Side-chain changes in a minibinder against a bacterial deacylase

The target, bacterial Cys-tRNA(Pro)/Cys-tRNA(Cys) deacylase: MSRSGDKKTNAQREAEASGHPVKALTYDPRAALGGTEVAALLGEDPDAVFKTLVTQGRTGGHLVFIVPVSGELDLKRAAQAAGEKAVAMIHQRELLPLTGYVHGGCSPLGMRRPFPTFIDETALLYDQVFFSGGRRGLQLRMSPEHLAQLADARFCDLLCRR

The 67-residue starting binder: SEEIVEFFKSLVKGQKFKSRPELFFALAETPEFQQFQEDNGVDNLAEFKANKELANAFLKAFEELKQ

Predicted complex (target, then binder):
Amino acid sequence: MSRSGDKKTNAQREAEASGHPVKALTYDPRAALGGTEVAALLGEDPDAVFKTLVTQGRTGGHLVFIVPVSGELDLKRAAQAAGEKAVAMIHQRELLPLTGYVHGGCSPLGMRRPFPTFIDETALLYDQVFFSGGRRGLQLRMSPEHLAQLADARFCDLLCRR
Amino acid sequence: SEEIVEFFKSLVKGQKFKSRPELFFALAETPEFQQFQEDNGVDNLAEFKANKELANAFLKAFEELKQ
Repeated sequence: MSRSGDKKTNAQREAEASGHPVKALTYDPRAALGGTEVAALLGEDPDAVFKTLVTQGRTGGHLVFIVPVSGELDLKRAAQAAGEKAVAMIHQRELLPLTGYVHGGCSPLGMRRPFPTFIDETALLYDQVFFSGGRRGLQLRMSPEHLAQLADARFCDLLCRR
Repeated sequence: SEEIVEFFKSLVKGQKFKSRPELFFALAETPEFQQFQEDNGVDNLAEFKANKELANAFLKAFEELKQ
């Protein structure tokens, strides 16, 4: 399933311009409904595939958390990492105006403006991680360290335990 | 080294794991692993990963304990 669009997203442009190794992968967005299905479609370890979640802290500021698609963001750990009393997921309708991305295509790179960004530390158990390239049907692969540098992100413990 | 691999495996007492995060979380909750990190001067996963001996031992333990 090839993607006929050849216009690069902001995320792909930023990643490629960085000079860091990056690989773009495409998939048919109609063949996968969520992150774990995309991982299965592409033969990827679902614990190395990351989703980008946008939240709002009690102070009103927006915060970005990058966690495995196989896992769940622990909102208390997220609040602690960000120095907020509490954080909550934004409503889905807020995503596009805040980030420039639609649901299922939210990249941690290339947003409309910067937000404090945090990556779950289990990313460091892998040499390469996968995340949205900024549209449905597009993934990027980079080392977690290079992703963190580009996103100006910190690694921290963000996951709910089983 | 093989000694470190066997140490990690002993802490999880024959459990099998489906993922690297599951193994790491199981180790991290043990006091023995927490003391091991302190003894080796690795305060976080970035420092753990940078120590090739520890990182390789973890990956080998995972390969031996994966489901």

The target site combines a helical patch (E121, T122, L124, L125) with nearby Y126, F155 and L159, and with charged D47, E145, D157 and R161. All structures and binding effects here are computed, not measured. Each mutant is compared with the parent sequence, the best design so far.

1. Problem: What does E22Y/F24T, in binder helix 2, do? Solution: It is predicted to weaken binding greatly. Y22 trades a salt bridge with target R162 for packing, while T24 still meets target L125 with a smaller, more polar side chain. Lost charge pairing or poorer hydrophobic cover could be responsible.

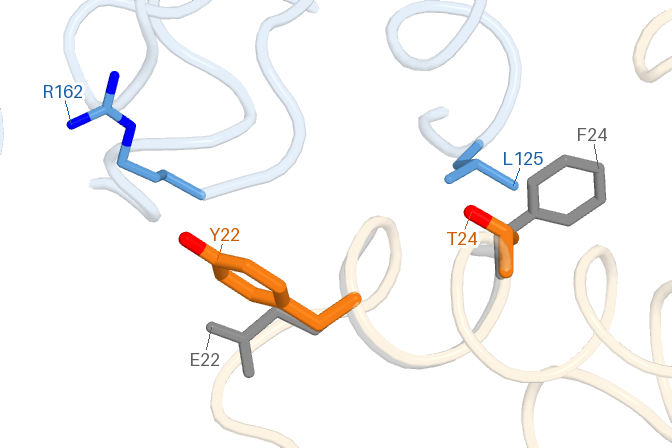
E22Y/F24T beside target L125 and R162, with old side chains gray, new ones orange and target residues blue. Here and below, any dashes link polar atoms that lie close in one sampled model; some don't hold up in repeat predictions, and the text doesn't count them.

2. Problem: How does L45D/K49S, in helix 4, fare? Solution: The calculation strongly disfavors it. In the parent, L45 packs against target E121, L124 and L125, and K49 touches target L124, hydrogen-bonds to the Y126 backbone and pairs with E145. The mutant cannot be placed reliably, so its contacts are unknown.

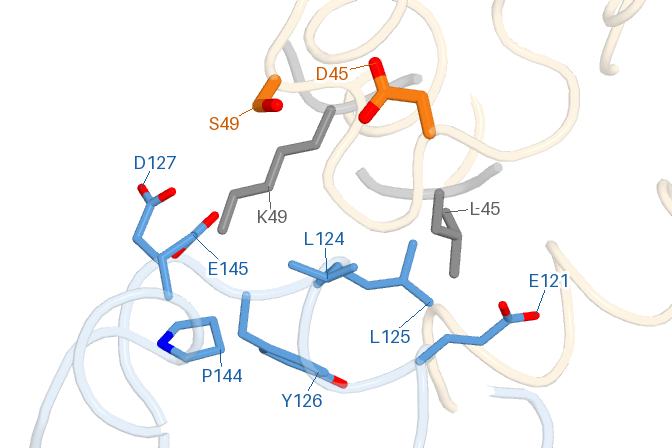
L45D/K49S overlaid on the parent's pose, near target E121, L124, L125 and E145.

3. Problem: What follows from A28K, in helix 2? Solution: The modelled interaction gets stronger. Alanine makes no lasting contact, whereas lysine reaches target E121 and D157 to form salt bridges. These apparently outweigh the like charge of nearby target R161. K28 joins the parent sequence.

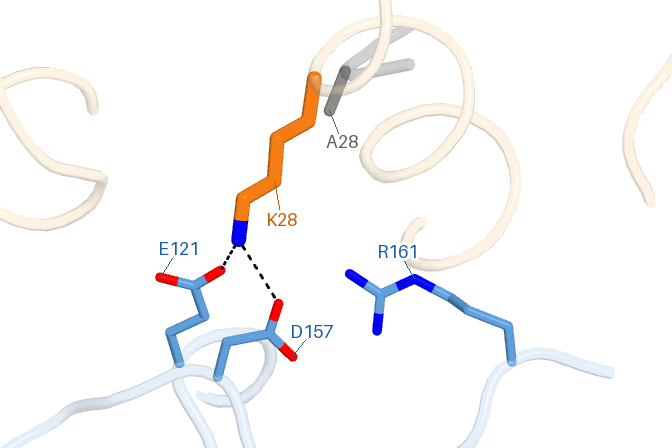
A28K with target E121, D157 and R161.

4. Problem: How does P21L/E29I, in helix 2, compare? Solution: It is far inferior by the score. L21 keeps proline's packing on target D47, T122 and L125 and adds Y126. I29 gives up a marginal contact with target R161, and binder E22 loses its bridge to target R162. These contacts hardly explain so large a drop.

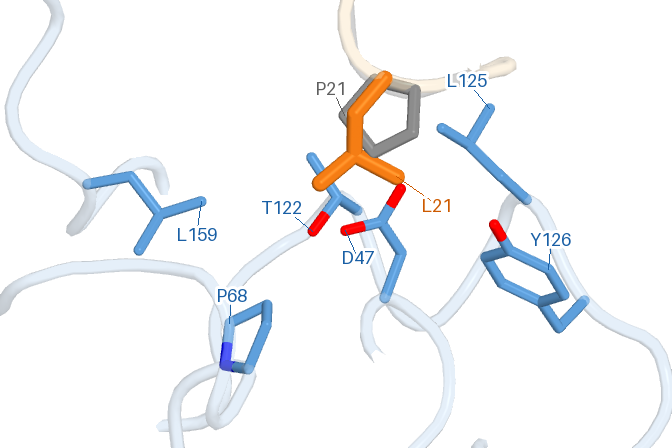
P21L among target D47, T122, L125 and Y126.

5. Problem: What is the effect of F25T/K28R, in helix 2? Solution: It is predicted to be highly deleterious. R28 retains lysine's salt bridges, but T25 only grazes target R161, where phenylalanine packs against target T122, L159 and R161. That lost packing is the likelier cause, though neither change is isolated.

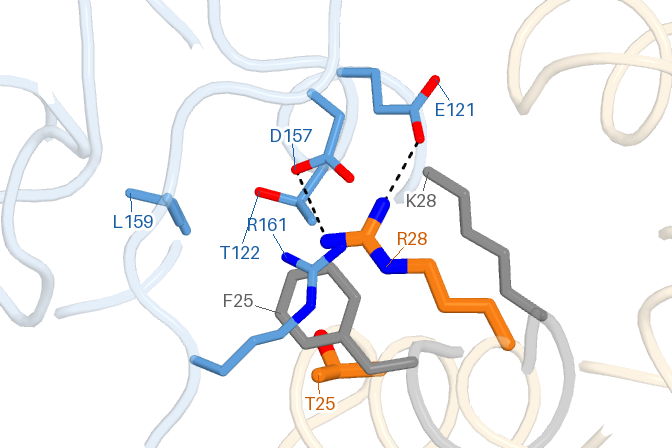
F25T/K28R near target E121, T122, D157, L159 and R161.

6. Problem: What happens with A46E/A55Y, in helices 4 and 5? Solution: It is predicted to strengthen binding. A46 only brushes target L124, while E46 lies against both L124 and F155. Position 55 goes from no stable contact to packing on target L125 and hydrogen-bonding to the backbone of L124, L125 and Y126. The longer side chains plausibly fill unused space, although binder E22 loses its salt bridge. Both changes are kept.

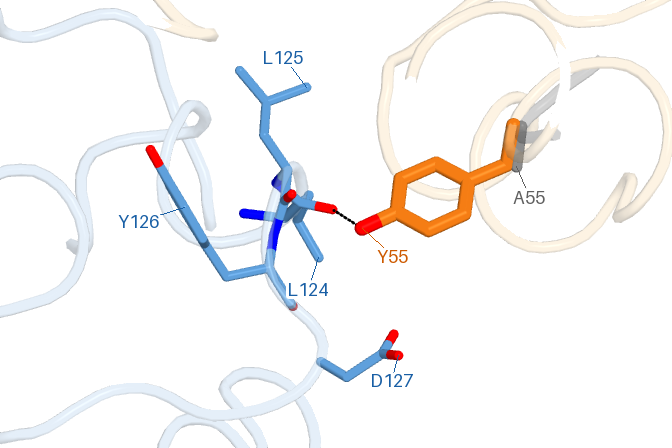
A55Y beside target L124, L125 and Y126.

7. Problem: How does F24Y/F25L, in helix 2, perform? Solution: The calculation disfavors it. Y24 still rests on target L125, but L25 keeps only target T122, losing L159 and R161. Binder E22 also ends up near the like-charged target D47. Reduced packing, repulsion or the added hydroxyl could each contribute.

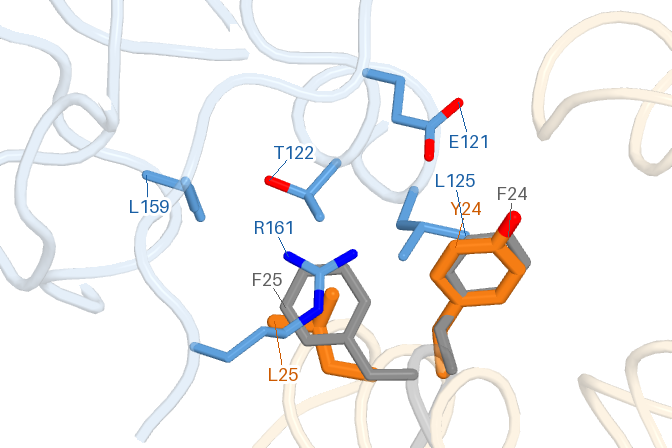
F24Y/F25L with target T122, L125, L159 and R161.

8. Problem: What does E22R/F25L, in helix 2, do? Solution: It is favored by the calculation. E22 has no steady partner in the parent, whereas R22 forms a salt bridge with target D47. L25 again retains only target T122. Comparison with mutant 7 suggests a benefit from matching D47's charge, but position 24 also differs. Both changes enter the parent sequence.

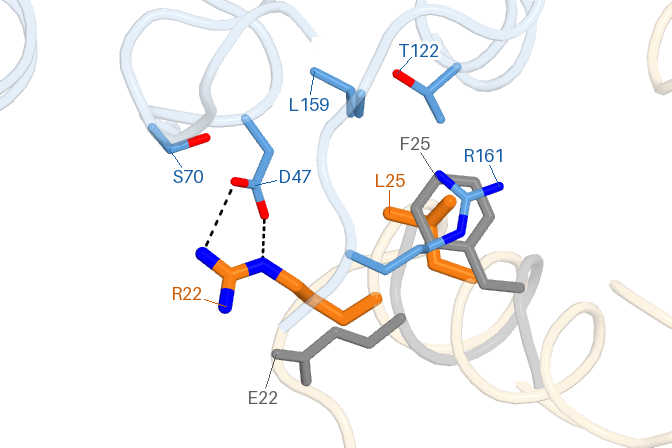
E22R/F25L near target D47, T122, L159 and R161.

9. Problem: How does R22K/L45N, in helices 2 and 4, compare? Solution: The modelled interaction gets much weaker. K22 preserves the bridge to target D47. N45 hydrogen-bonds to the target E121 backbone but loses leucine's contact with target L125, and binder K28 releases target D157. A polar amide probably suits this hydrophobic patch poorly.

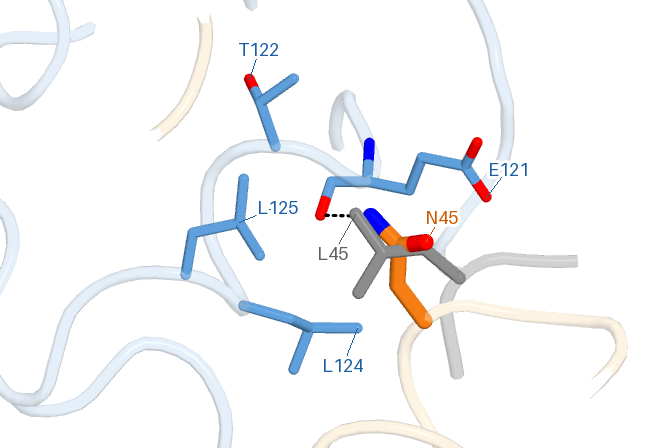
L45N against target E121, L124 and L125.

10. Problem: What comes of E46R, in helix 4? Solution: It is predicted to be neutral. Packing shifts from target L124 to F155, and R46 pairs with target E145 while binder K49 loses that same partner. One salt bridge seems simply to replace another, and the parent keeps E46.

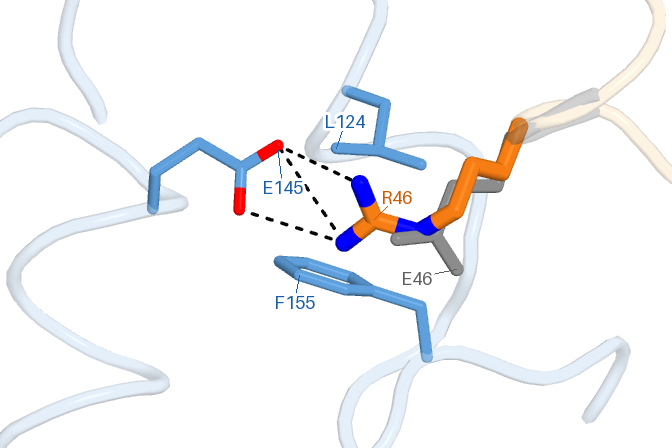
E46R with target L124, E145 and F155.

11. Problem: What is the effect of R22E/K28M, in helix 2? Solution: It is predicted to weaken binding sharply. E22 faces target D47 with like charge instead of a salt bridge, and uncharged M28 loses target E121 and D157. This fits a preference for positive charge here, without separating the two costs.

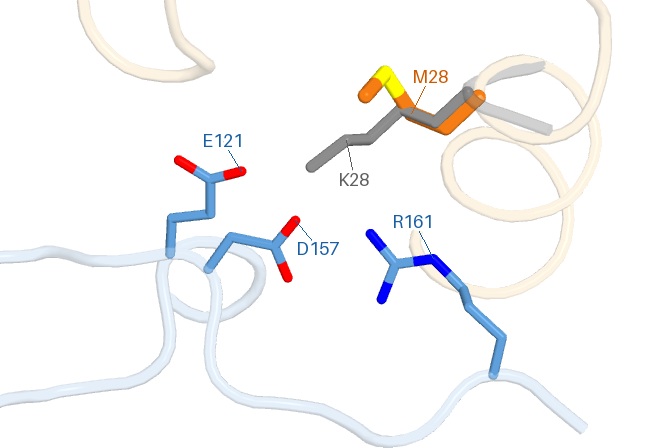
K28M near target E121, D157 and R161.

12. Problem: How does K28R/L45P, in helices 2 and 4, fare? Solution: It is much inferior by the score. R28 keeps the salt bridges. P45 loses target L125 and the backbone hydrogen bond to target E121, and binder Y55 and F58 also stop packing on L125. Proline, which lacks a backbone NH, may distort the helix, though a cost from arginine is not excluded.

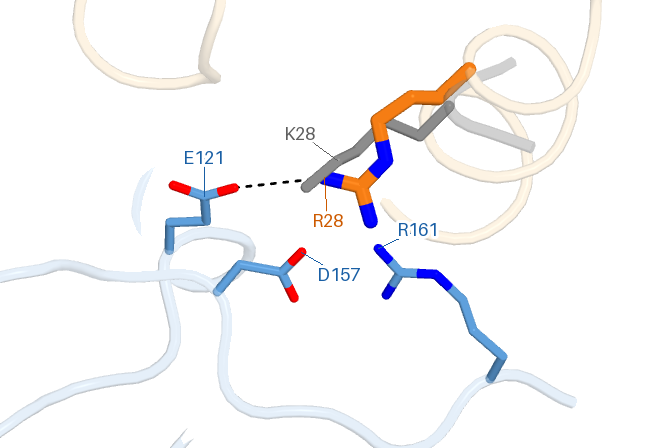
K28R beside target E121, D157 and R161.

13. Problem: What happens with F24R/L45Y, in helices 2 and 4? Solution: It is predicted to be severely deleterious. Both original residues cover target L125, and the mutant yields no trustworthy pose. Charge at 24 or extra bulk at 45 may be incompatible with that patch.

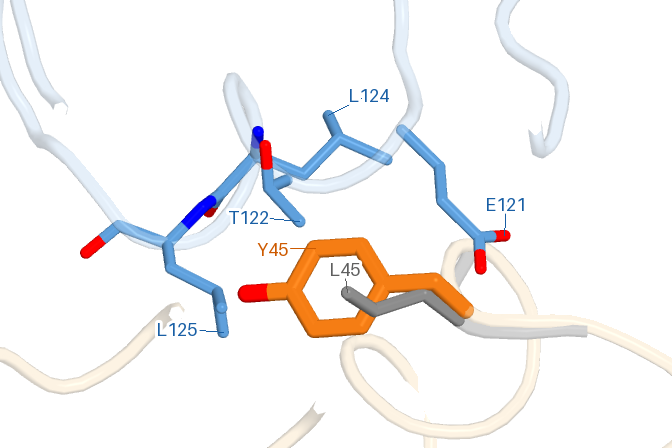
L45Y superimposed on the parent's pose, near target E121, L124 and L125.

14. Problem: How does R22S/L25R, in helix 2, perform? Solution: The calculation heavily disfavors it. S22 loses the salt bridge with target D47. R25 leaves target T122 for L159 and brings positive charge close to target R161. Lost attraction and new repulsion may both matter.

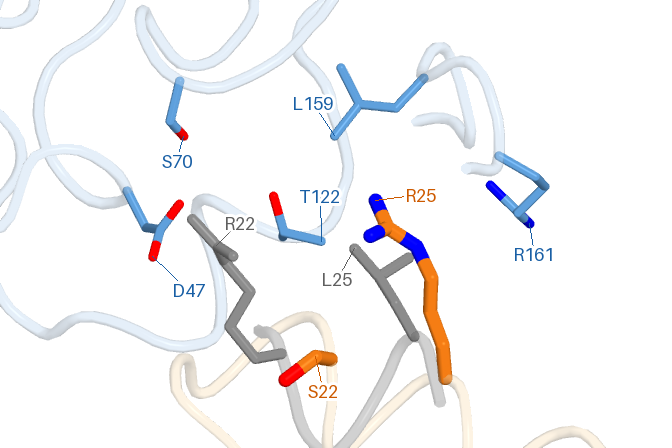
R22S/L25R with target D47, T122, L159 and R161.

15. Problem: What does L45N, in helix 4, do alone? Solution: The modelled interaction gets far weaker. Asparagine again touches target E121 and L124 but misses L125, and its hydrogen bond to the E121 backbone apparently cannot replace leucine's nonpolar packing. This change alone could account for mutant 9.

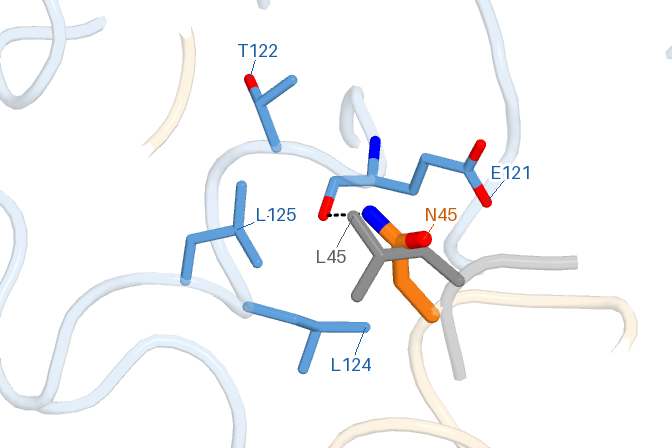
L45N beside target E121, L124 and L125.

16. Problem: What does L45D, in helix 4, do alone? Solution: It is predicted to weaken binding greatly. As with mutant 2, no dependable pose emerges. Aspartate would put a negative charge beside target E121, L124 and L125, where leucine packs, probably adding repulsion to the loss of hydrophobic contact.

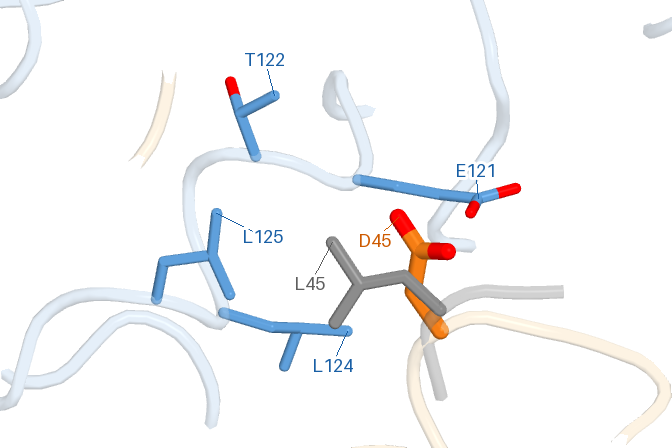
L45D near target E121, L124 and L125.

17. Problem: How does F24Y/K49L, in helices 2 and 4, compare? Solution: It is inferior by the score. Y24 stays on target L125 and adds a hydrogen bond to target E121. L49 still touches target L124 but loses lysine's hydrogen bond to that backbone and its bridge to target E145, while binder Y55 slips off L125. The lost polar contacts are a plausible cause, though F24Y also appears in the disfavored mutant 7.

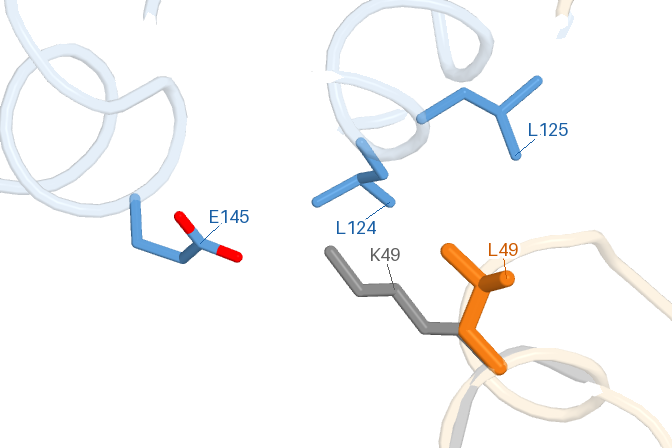
K49L with target L124, L125 and E145.

The best design is mutant 8, which carries E22R/F25L/A28K/A46E/A55Y. It has a confidently modelled interface and is far superior to the start by the score.

Its sequence: SEEIVEFFKSLVKGQKFKSRPRLFLALKETPEFQQFQEDNGVDNLEEFKANKELYNAFLKAFEELKQ

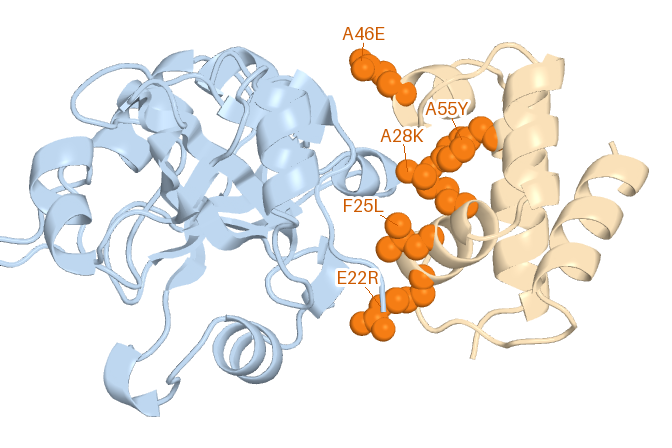
The whole final complex, with the target pale blue, the binder pale orange and side chains that differ from the start as orange spheres.

The predictions favor a binder that surrounds target L125 with nonpolar surface, supplied here by P21, F24, L45, Y55 and F58, while R20 hydrogen-bonds to the L125 backbone. Leucine at 45 has the clearest support, since asparagine and aspartate are each strongly disfavored alone. At 25, phenylalanine or leucine can cover target T122. E46 and Y55 are favored as a pair and both pack on the target, but the tyrosine's early hydrogen bonds do not persist in the final model.

Around this core, the predictions favor positive side chains facing the target's acids: R22 for D47, K28 for E121 and D157, and K49 for E145. Only K28's benefit is shown in isolation, and another positive charge at 46 adds no predicted gain.

They argue against polar or acidic residues at binder position 45. On the less certain evidence of paired changes, they also argue against proline or tyrosine there, replacing P21 or F24, threonine or arginine at 25, and removing the positive charge at 22, 28 or 49.